# Substitutions in a minibinder against a DUF1476 protein

The target was the DUF1476 domain-containing protein from Rhizobium setariae.

Target sequence: MSGLTDREKAFENKYAHDQDKKFRIIARRNKLLGLWASALLGKTDADAYAKEVIAADFEEAGDEDVIRKVAGDLSAAGLPQGADDVRAKLAELLPVAAEQIENS

Starting binder: QLRRIFLELFADAVDIFIDLDEDDDNEELDRLMDALDPLAERLGFSPHDPLYQSFQEFRRIYRRRRRRRRRRRQ

Here is the predicted structure of the unmutated complex.
Amino acid sequence: MSGLTDREKAFENKYAHDQDKKFRIIARRNKLLGLWASALLGKTDADAYAKEVIAADFEEAGDEDVIRKVAGDLSAAGLPQGADDVRAKLAELLPVAAEQIENS
Amino acid sequence: QLRRIFLELFADAVDIFIDLDEDDDNEELDRLMDALDPLAERLGFSPHDPLYQSFQEFRRIYRRRRRRRRRRRQ
């Protein structure tokens, strides 16, 4: 009932009136997730993979498309991270992305 | 095929946008946005398609930022 959902609610409340910044923070977070996963996957073009992750968020409301894509790619490569690990990484990266956007 | 091209260009545009200073112009972003409009028209999106809704949100943000820049320069 709590945890990641509570963090998501806090983010929504803080940025409710700044849609430009909110959009940039979410996109940055997804880029950061892609870069993290690309390193685990051994991708030669990390930026290309990160754009695939950014694109995954466009096709469904919420984070489930992004989680499903990244967890699926890690699983297909034989890596041990699952959907819960990816969800935790997203939650970790949200404040990182927010700080990066605020200081840019 | 057309949907995939749209997604790739949209992701390219967003990637440029997230690091772009509010006061800066970017010619590649502008070209991508100009290309995306006719592609969206050709795709014939349902108004409920989440991809189209995401694109409309981004386009609205992009256009608002452009209007603010033009006003500041006057």

All structures and binding outcomes here are predictions from modeled interfaces, not measurements.

## R3Y/F10V/D19T

In the binder's first helix, Arg3 and Asp19 formed salt bridges with target Glu59 and Arg28, and Phe10 packed against target Phe58. With R3Y/F10V/D19T, predicted affinity stayed about where it was, and the starting design remained the baseline. Tyr3 hydrogen-bonded to Glu59, Val10 still reached Phe58, and Thr19 only grazed target Arg28 and Lys31. Neither original bridge seemed essential here.

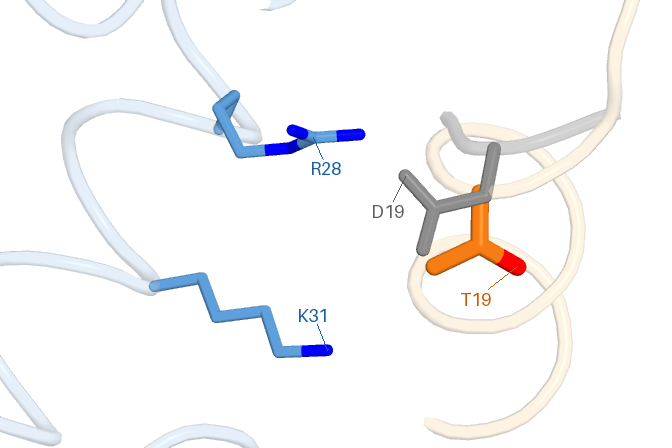
D19T beside target Arg28 and Lys31, with the old side chain gray, the new one orange and target residues blue. In every panel, a dashed line is a polar contact in that particular model; the text follows the consensus of the predictions, so the two can differ.

## F10I/I61N/R64P

Binder Phe10 touched target Phe58; in the third helix, Ile61 lay against target Asp20 and Phe23, and Arg64 paired with Asp20. Scoring F10I/I61N/R64P predicted a loss. Ile10 kept its contact and Asn61 hydrogen-bonded to the Asp20 backbone, but Pro64 had no lasting partner. Proline removed a salt bridge and may have disturbed the helix.

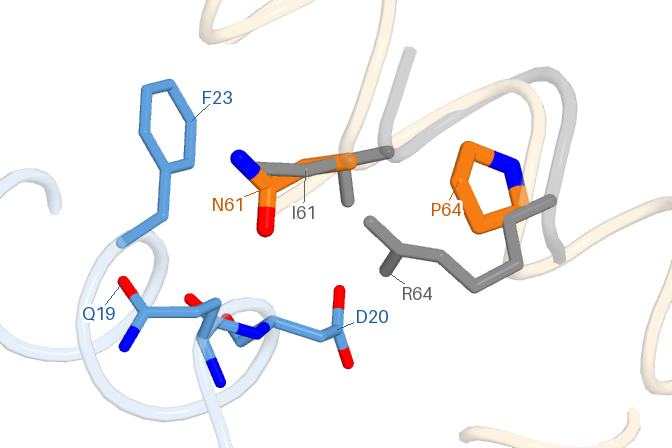
I61N/R64P near target Gln19, Asp20 and Phe23.

## D12E/F17E/S54K

Binder Asp12 paired with target Lys51, Phe17 rested on target Arg24, and Ser54 touched target Phe58. The D12E/F17E/S54K variant was a predicted improvement and became the baseline. Glu12 and Glu17 both packed against and formed salt bridges with their basic partners, while Lys54 spanned target Phe23 and Phe58. Long side chains offering both charge and packing probably helped, though their contributions could not be separated.

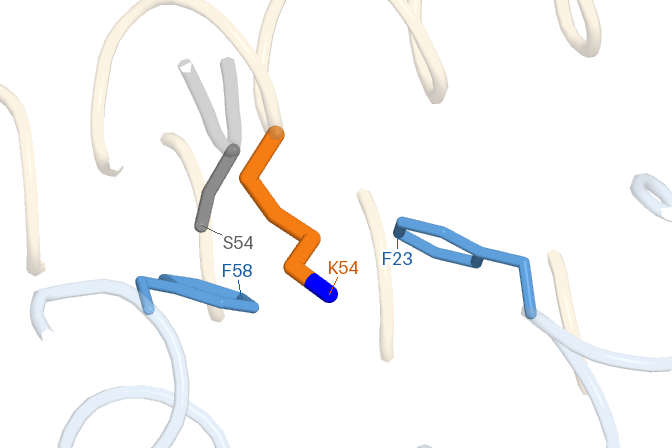
S54K beside target Phe23 and Phe58.

## L7E/A11Q/D21E

Binder Leu7 packed against target Phe58 and Glu59, Ala11 met target Ala55, and loop residue Asp21 grazed target Ser104. With L7E/A11Q/D21E, predicted affinity fell sharply. Glu7 sat near the like-charged Glu59, Gln11 pressed against target Lys51, Ala55 and Phe58, and Glu21 lost contact. Repulsion and crowding were plausible causes.

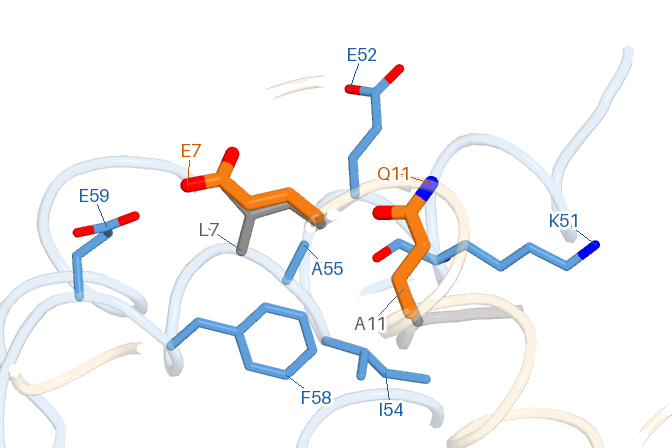
A11Q/L7E near target Lys51, Ala55, Phe58 and Glu59.

## L7K/I18L/L51Y/I61H

Binder Leu7 and Leu51 touched target Phe58, Ile18 covered target Arg24, Ala27 and Arg28, and Ile61 met target Asp20 and Phe23. The computed verdict on L7K/I18L/L51Y/I61H was a large loss. Lys7 paired with target Glu59, Leu18 and Tyr51 kept similar packing, and His61 hydrogen-bonded to Asp20 but left Phe23. These contacts did not readily explain so large a drop.

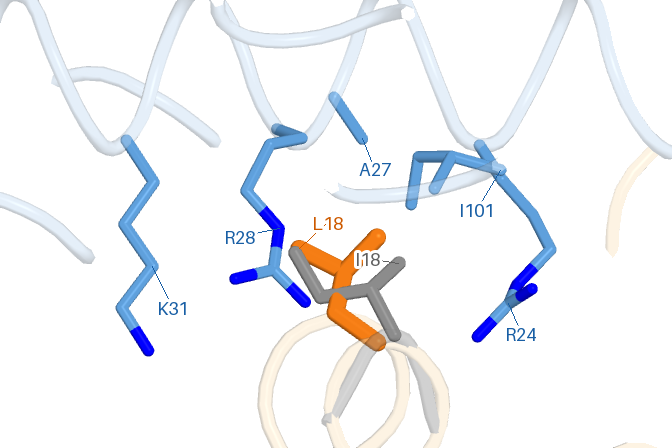
I18L among target Arg24, Ala27, Arg28 and Lys31.

## A11G/D21E/I61R/R68Q

Binder Ala11 touched target Ala55, Asp21 brushed Ser104 of the target, Ile61 packed on its Asp20 and Phe23, and Arg68 sat near its like-charged Arg24. The A11G/D21E/I61R/R68Q variant was predicted to be severely impaired. The binder shifted, and none of the new residues held a steady contact. Lost nonpolar packing at positions 11 and 61 may have loosened both helices.

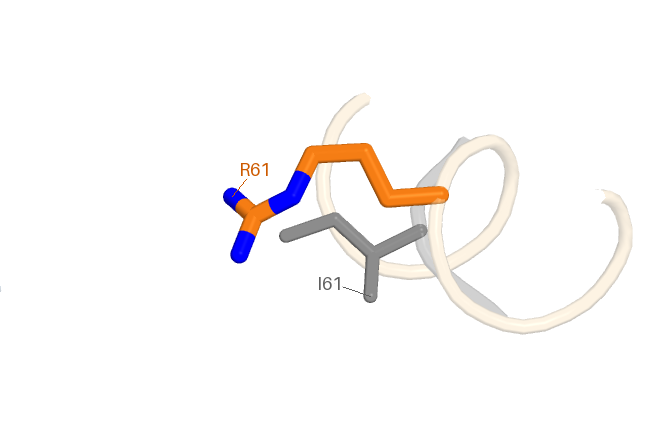
I61R, with the old binder overlaid on the new pose and no target residue close enough to draw.

## D15R/E17N/F58Y

Binder Asp15 and Glu17 paired with target Lys31 and Arg24, while the binder's Phe58 packed against target Phe23. With D15R/E17N/F58Y, modeled affinity dropped steeply. Tyr58 retained its contact, but Arg15 only packed against target Lys51, and Asn17 scarcely reached Arg24. Removing acids from this basic patch, and adding a positive charge, probably hurt.

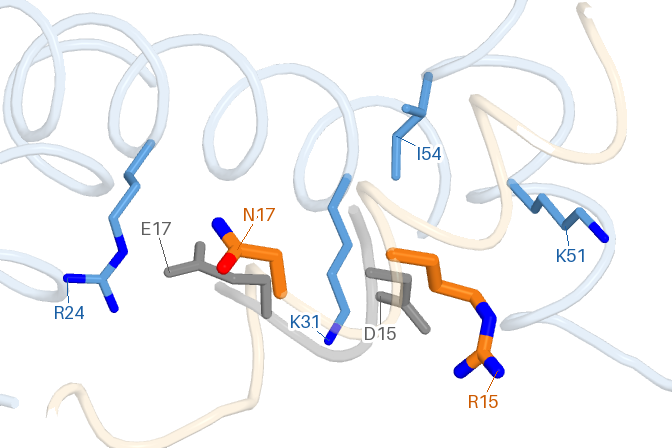
D15R/E17N near target Arg24, Lys31, Lys51 and Ile54.

## L7K/D19S/L51M/E57I

Binder Leu7 touched target Phe58 and Glu59, Asp19 paired with target Arg28 and Lys31, Leu51 met target Phe58, and Glu57 lay on target Phe23. Scoring L7K/D19S/L51M/E57I predicted a gain, making it the new baseline. Lys7 paired with Glu59 and packed against target Ala55, and Ser19 hydrogen-bonded to Lys31. Met51 added a backbone hydrogen bond to target Phe58, while Ile57 gave Phe23 a nonpolar neighbor, which plausibly suited the ring. L7K had also appeared in a much weaker predicted binder, so it was no guarantee of a gain.

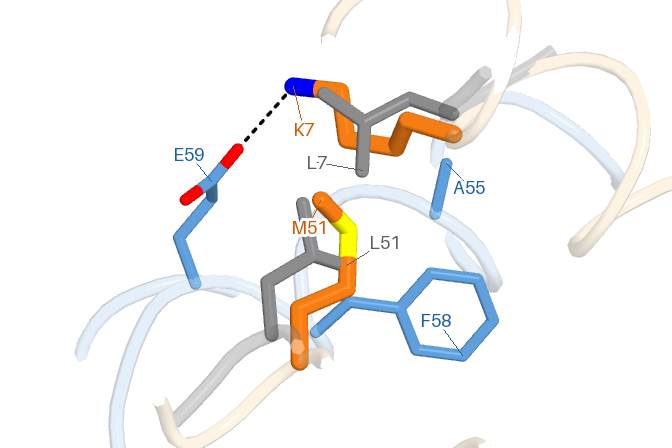
L7K/L51M beside target Ala55, Phe58 and Glu59.

## R3L/K7M/A11N/R64M

Binder Arg3 and Lys7 paired with target Glu59, Ala11 met target Ala55 and Phe58, and Arg64 paired with target Asp20. The R3L/K7M/A11N/R64M variant was predicted to bind far more weakly. No reliable arrangement of the complex emerged. Stripping positive charges from both ends of the interface while making position 11 polar may have been too much.

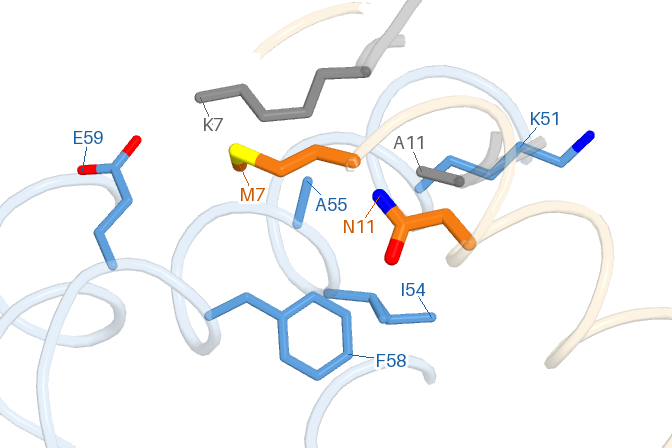
A11N/K7M with target Lys51, Ala55, Phe58 and Glu59.

## A11F/I18Y/E22T

Binder Ala11 sat against target Ala55 and Phe58, Ile18 spanned target Arg24, Ala27, Arg28 and Lys31, and loop residue Glu22 grazed target Ser104. With A11F/I18Y/E22T, predicted affinity fell heavily. Phe11 touched more of the target, Tyr18 exchanged Arg28 and Lys31 for target Phe23, and Thr22 lost contact. Binder Phe10 and Val14 both left Phe23, suggesting that the bulky rings unseated the helix.

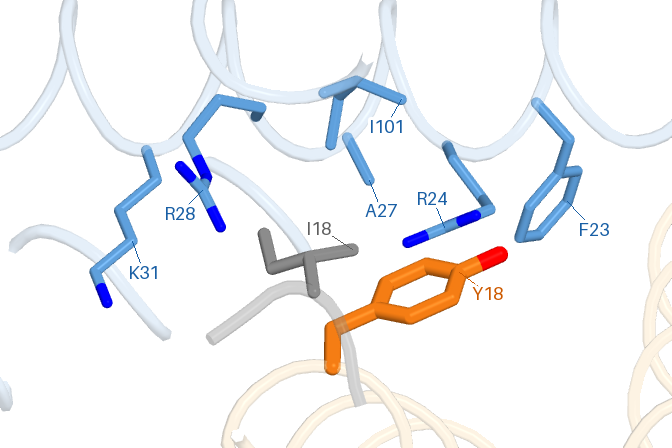
I18Y among target Phe23, Arg24, Ala27, Arg28 and Lys31.

## I18A/E22Q/R60H/I61F

Binder Ile18 covered the patch around target Ala27, Glu22 brushed target Ser104, Arg60 paired with target Asp20, and Ile61 touched target Asp20, Phe23 and Arg24. The computed verdict on I18A/E22Q/R60H/I61F was a loss. Ala18 and Gln22 made only glancing contacts, His60 had no steady partner, and Phe61 packed against target Gln19 and Asp20. Binder Glu17 also lost Arg24. Alanine was probably too small to replace Ile18.

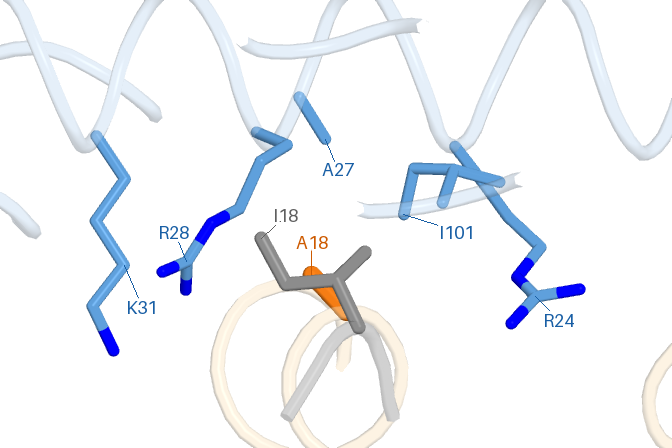
I18A near target Arg24, Ala27, Arg28, Lys31 and Ile101.

## E12D/V14L/P50S/M51L

Binder Glu12 paired with target Lys51, Val14 met target Phe23 and Ile54, Pro50 lay on target Glu59 and Glu60, and Met51 engaged target Phe58. The E12D/V14L/P50S/M51L variant was predicted to be strongly impaired. Asp12 kept its bridge without the packing, Ser50 was nearly out of reach, and Leu51 lost the backbone hydrogen bond. Leu14 additionally reached target Ala27 and Phe58, but its bulk may have displaced binder Arg3, Lys7 and Ala11, which each lost contacts.

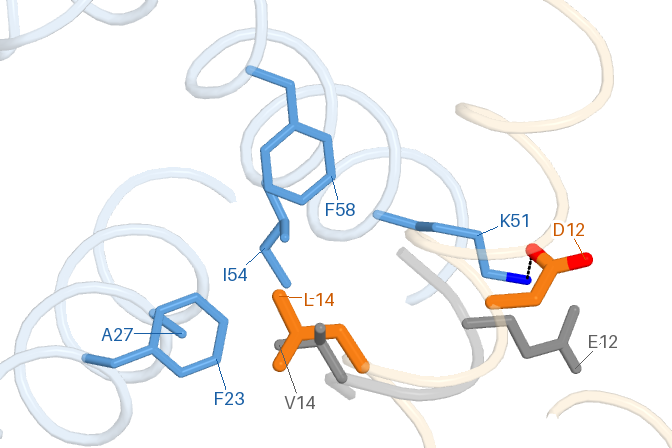
V14L/E12D near target Phe23, Ala27, Lys51, Ile54 and Phe58.

## A11V/E17I/I18P/R60K

Binder Ala11 faced target Ala55 and Phe58, Ile18 covered target Ala27 and its neighbors, and Glu17 and Arg60 paired with target Arg24 and Asp20. With A11V/E17I/I18P/R60K, expected affinity declined sharply. Val11 also reached target Lys51, but Ile17 and Lys60 lost their partners and Pro18 made only faint contact. Proline probably distorted the end of the helix, compounding the lost bridges.

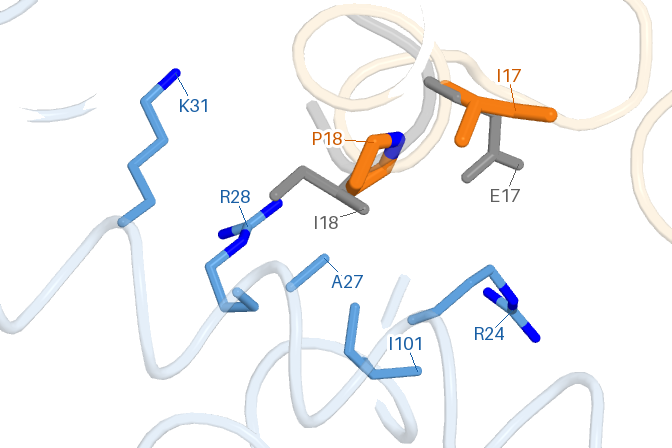
I18P/E17I near target Arg24, Ala27, Arg28 and Lys31.

## R3Y/K7Q/D15E/E17K

Binder Arg3 and Lys7 paired with target Glu59, Asp15 with target Lys31, and Glu17 with target Arg24. Scoring R3Y/K7Q/D15E/E17K predicted a large loss. Tyr3 only brushed Glu59, Gln7 hydrogen-bonded to it, and Glu15 kept its bridge. Lys17 put a positive charge beside Arg24, a likely penalty, especially as R3Y had been tolerated earlier.

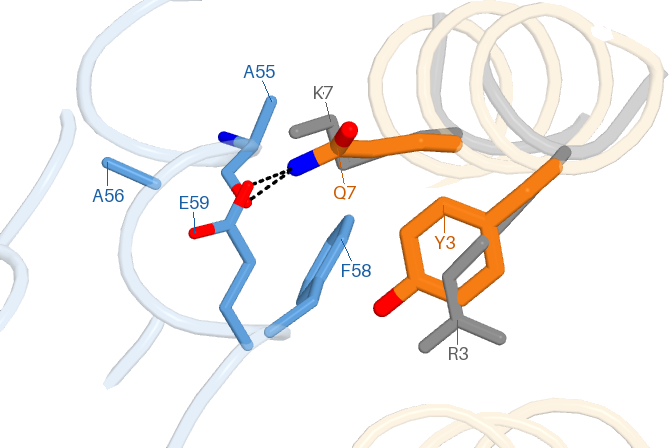
K7Q/R3Y beside target Ala55, Phe58 and Glu59.

## E17Q/D21G/D23T/M51L

Binder Glu17 paired with target Arg24, Asp21 grazed target Ser104, the loop's Asp23 had no steady partner, and Met51 engaged target Phe58. The E17Q/D21G/D23T/M51L variant was a weaker predicted binder. Gln17 offered Arg24 only a hydrogen bond, Gly21 and Thr23 held no lasting contact, and Leu51 preserved both packing and backbone bonding. Neutralizing position 17 was a plausible cause, though the loop changes could have contributed.

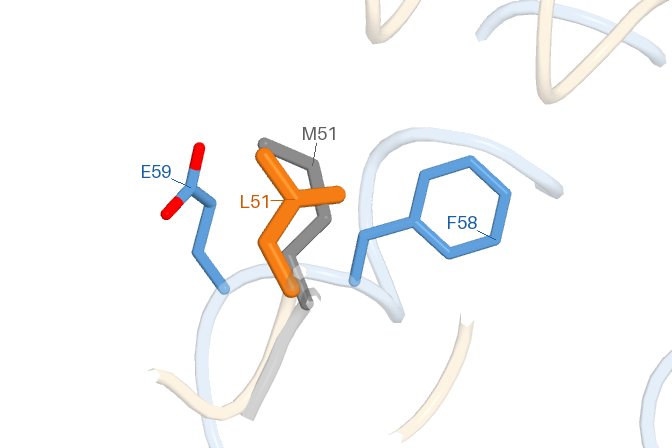
M51L beside target Phe58 and Glu59.

## F10E/L20G/E22I

Binder Phe10 packed against target Phe23 and Phe58, while loop residues Leu20 and Glu22 skimmed the target near Ser104. With F10E/L20G/E22I, predicted affinity plunged. The complex could not be modeled with confidence. A charge against those aromatic rings was probably costly, and glycine may have loosened the loop.

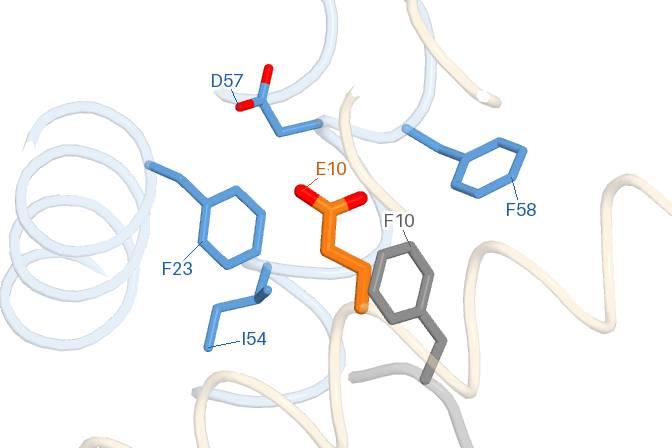
F10E with target Phe23, Ile54, Asp57 and Phe58.

## F10H/E12D/K54Q

Binder Phe10 and Lys54 both touched target Phe23 and Phe58, and Glu12 paired with target Lys51. Lys54 also formed a salt bridge with target Asp57 and hydrogen-bonded to the backbone of target Asp57 and Glu60. The computed verdict on F10H/E12D/K54Q was a loss. His10 and Gln54 retained only Phe58, and Asp12 kept its bridge but lost packing. Uncovering Phe23 and giving up the lysine's polar contacts probably both mattered.

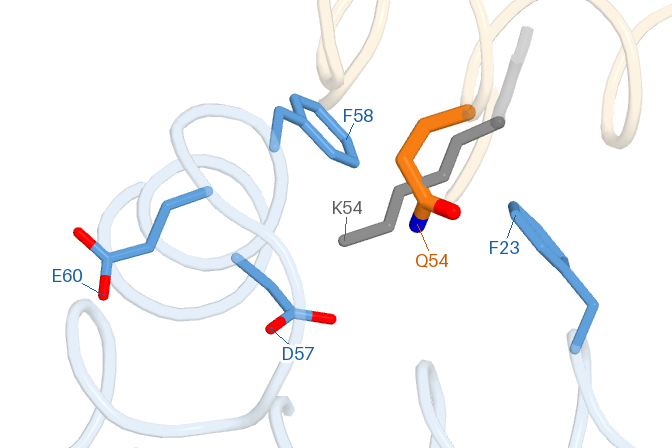
K54Q near target Phe23, Asp57, Phe58 and Glu60.

## R3L/E12K/I18R/K54P

Binder Arg3, Glu12 and Lys54 paired with target Glu59, Lys51 and Asp57, respectively, and Ile18 lay among target Arg24, Arg28 and Lys31. The R3L/E12K/I18R/K54P variant was predicted to be greatly impaired. It had no dependable binding pose. Lys12 and Arg18 would have faced positive charges, and Pro54 could have disrupted the third helix.

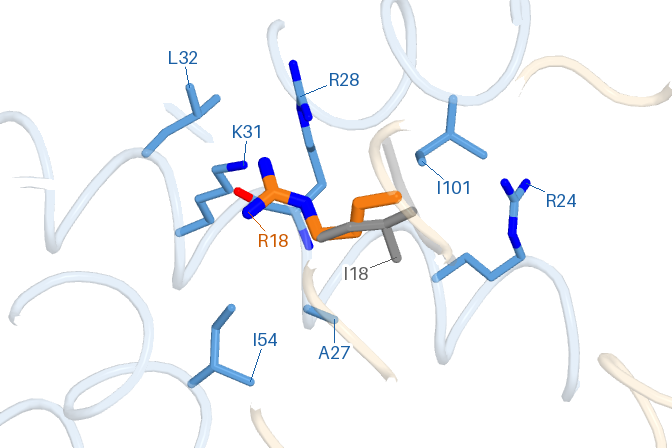
I18R, with the variant overlaid on the baseline pose, near target Arg24, Ala27, Arg28 and Lys31.

## S19D/F58N/R64K

Binder Ser19 hydrogen-bonded to target Lys31, the binder's Phe58 touched target Phe23, and Arg64 paired with target Asp20. With S19D/F58N/R64K, predicted affinity was essentially unchanged, so the baseline stood. Asp19 paired with target Arg28 and Lys31, while Asn58 and Lys64 kept the old partners. These positions appeared tolerant, although gains and losses could have canceled.

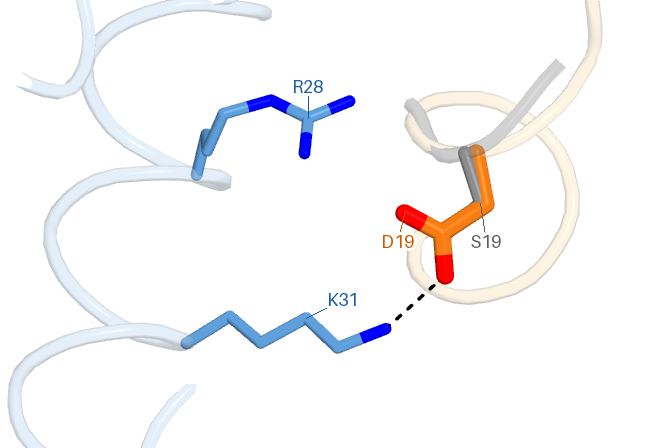
S19D beside target Arg28 and Lys31.

## The best design and what the target favored

The best design combined D12E/F17E/S54K with L7K/D19S/L51M/E57I. It had a confidently modeled interface and was predicted to bind better than the starting design.

Final binder: QLRRIFKELFAEAVDIEISLDEDDDNEELDRLMDALDPLAERLGFSPHDPMYQKFQIFRRIYRRRRRRRRRRRQ

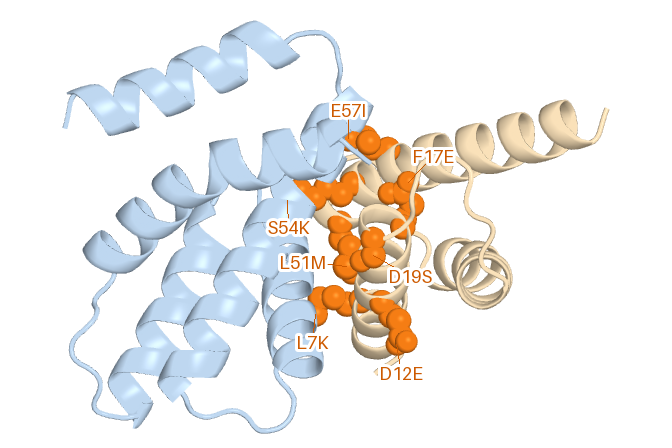
The final complex, with the target pale blue, the binder pale orange and side chains that differ from the start as orange spheres.

Because substitutions always came in groups, these preferences remain inferences. The predictions favored a nonpolar center over target Phe23, Ile54, Ala55 and Phe58, supplied by binder Phe10, Ala11, Val14, Met51, Ile57 and Ile61, with Ile18 against target Ala27. Fit seemed to matter more than size: every variant that replaced Ala11, Val14, Ile18 or Ile61 fared worse, even when the new side chain touched more of the target.

Around that center, the predictions favored complementary charges. Acids at binder positions 12, 15 and 17 met target Lys51, Lys31 and Arg24. Basic residues at binder position 7, position 54, and positions 60 and 64 met target Glu59, Asp57 and Asp20, respectively. Binder positions 3 and 19 allowed more latitude. The predictions disfavored like charges facing each other, an acid at position 10, bulky rings at 11 and 18, and new prolines in the contacting helices.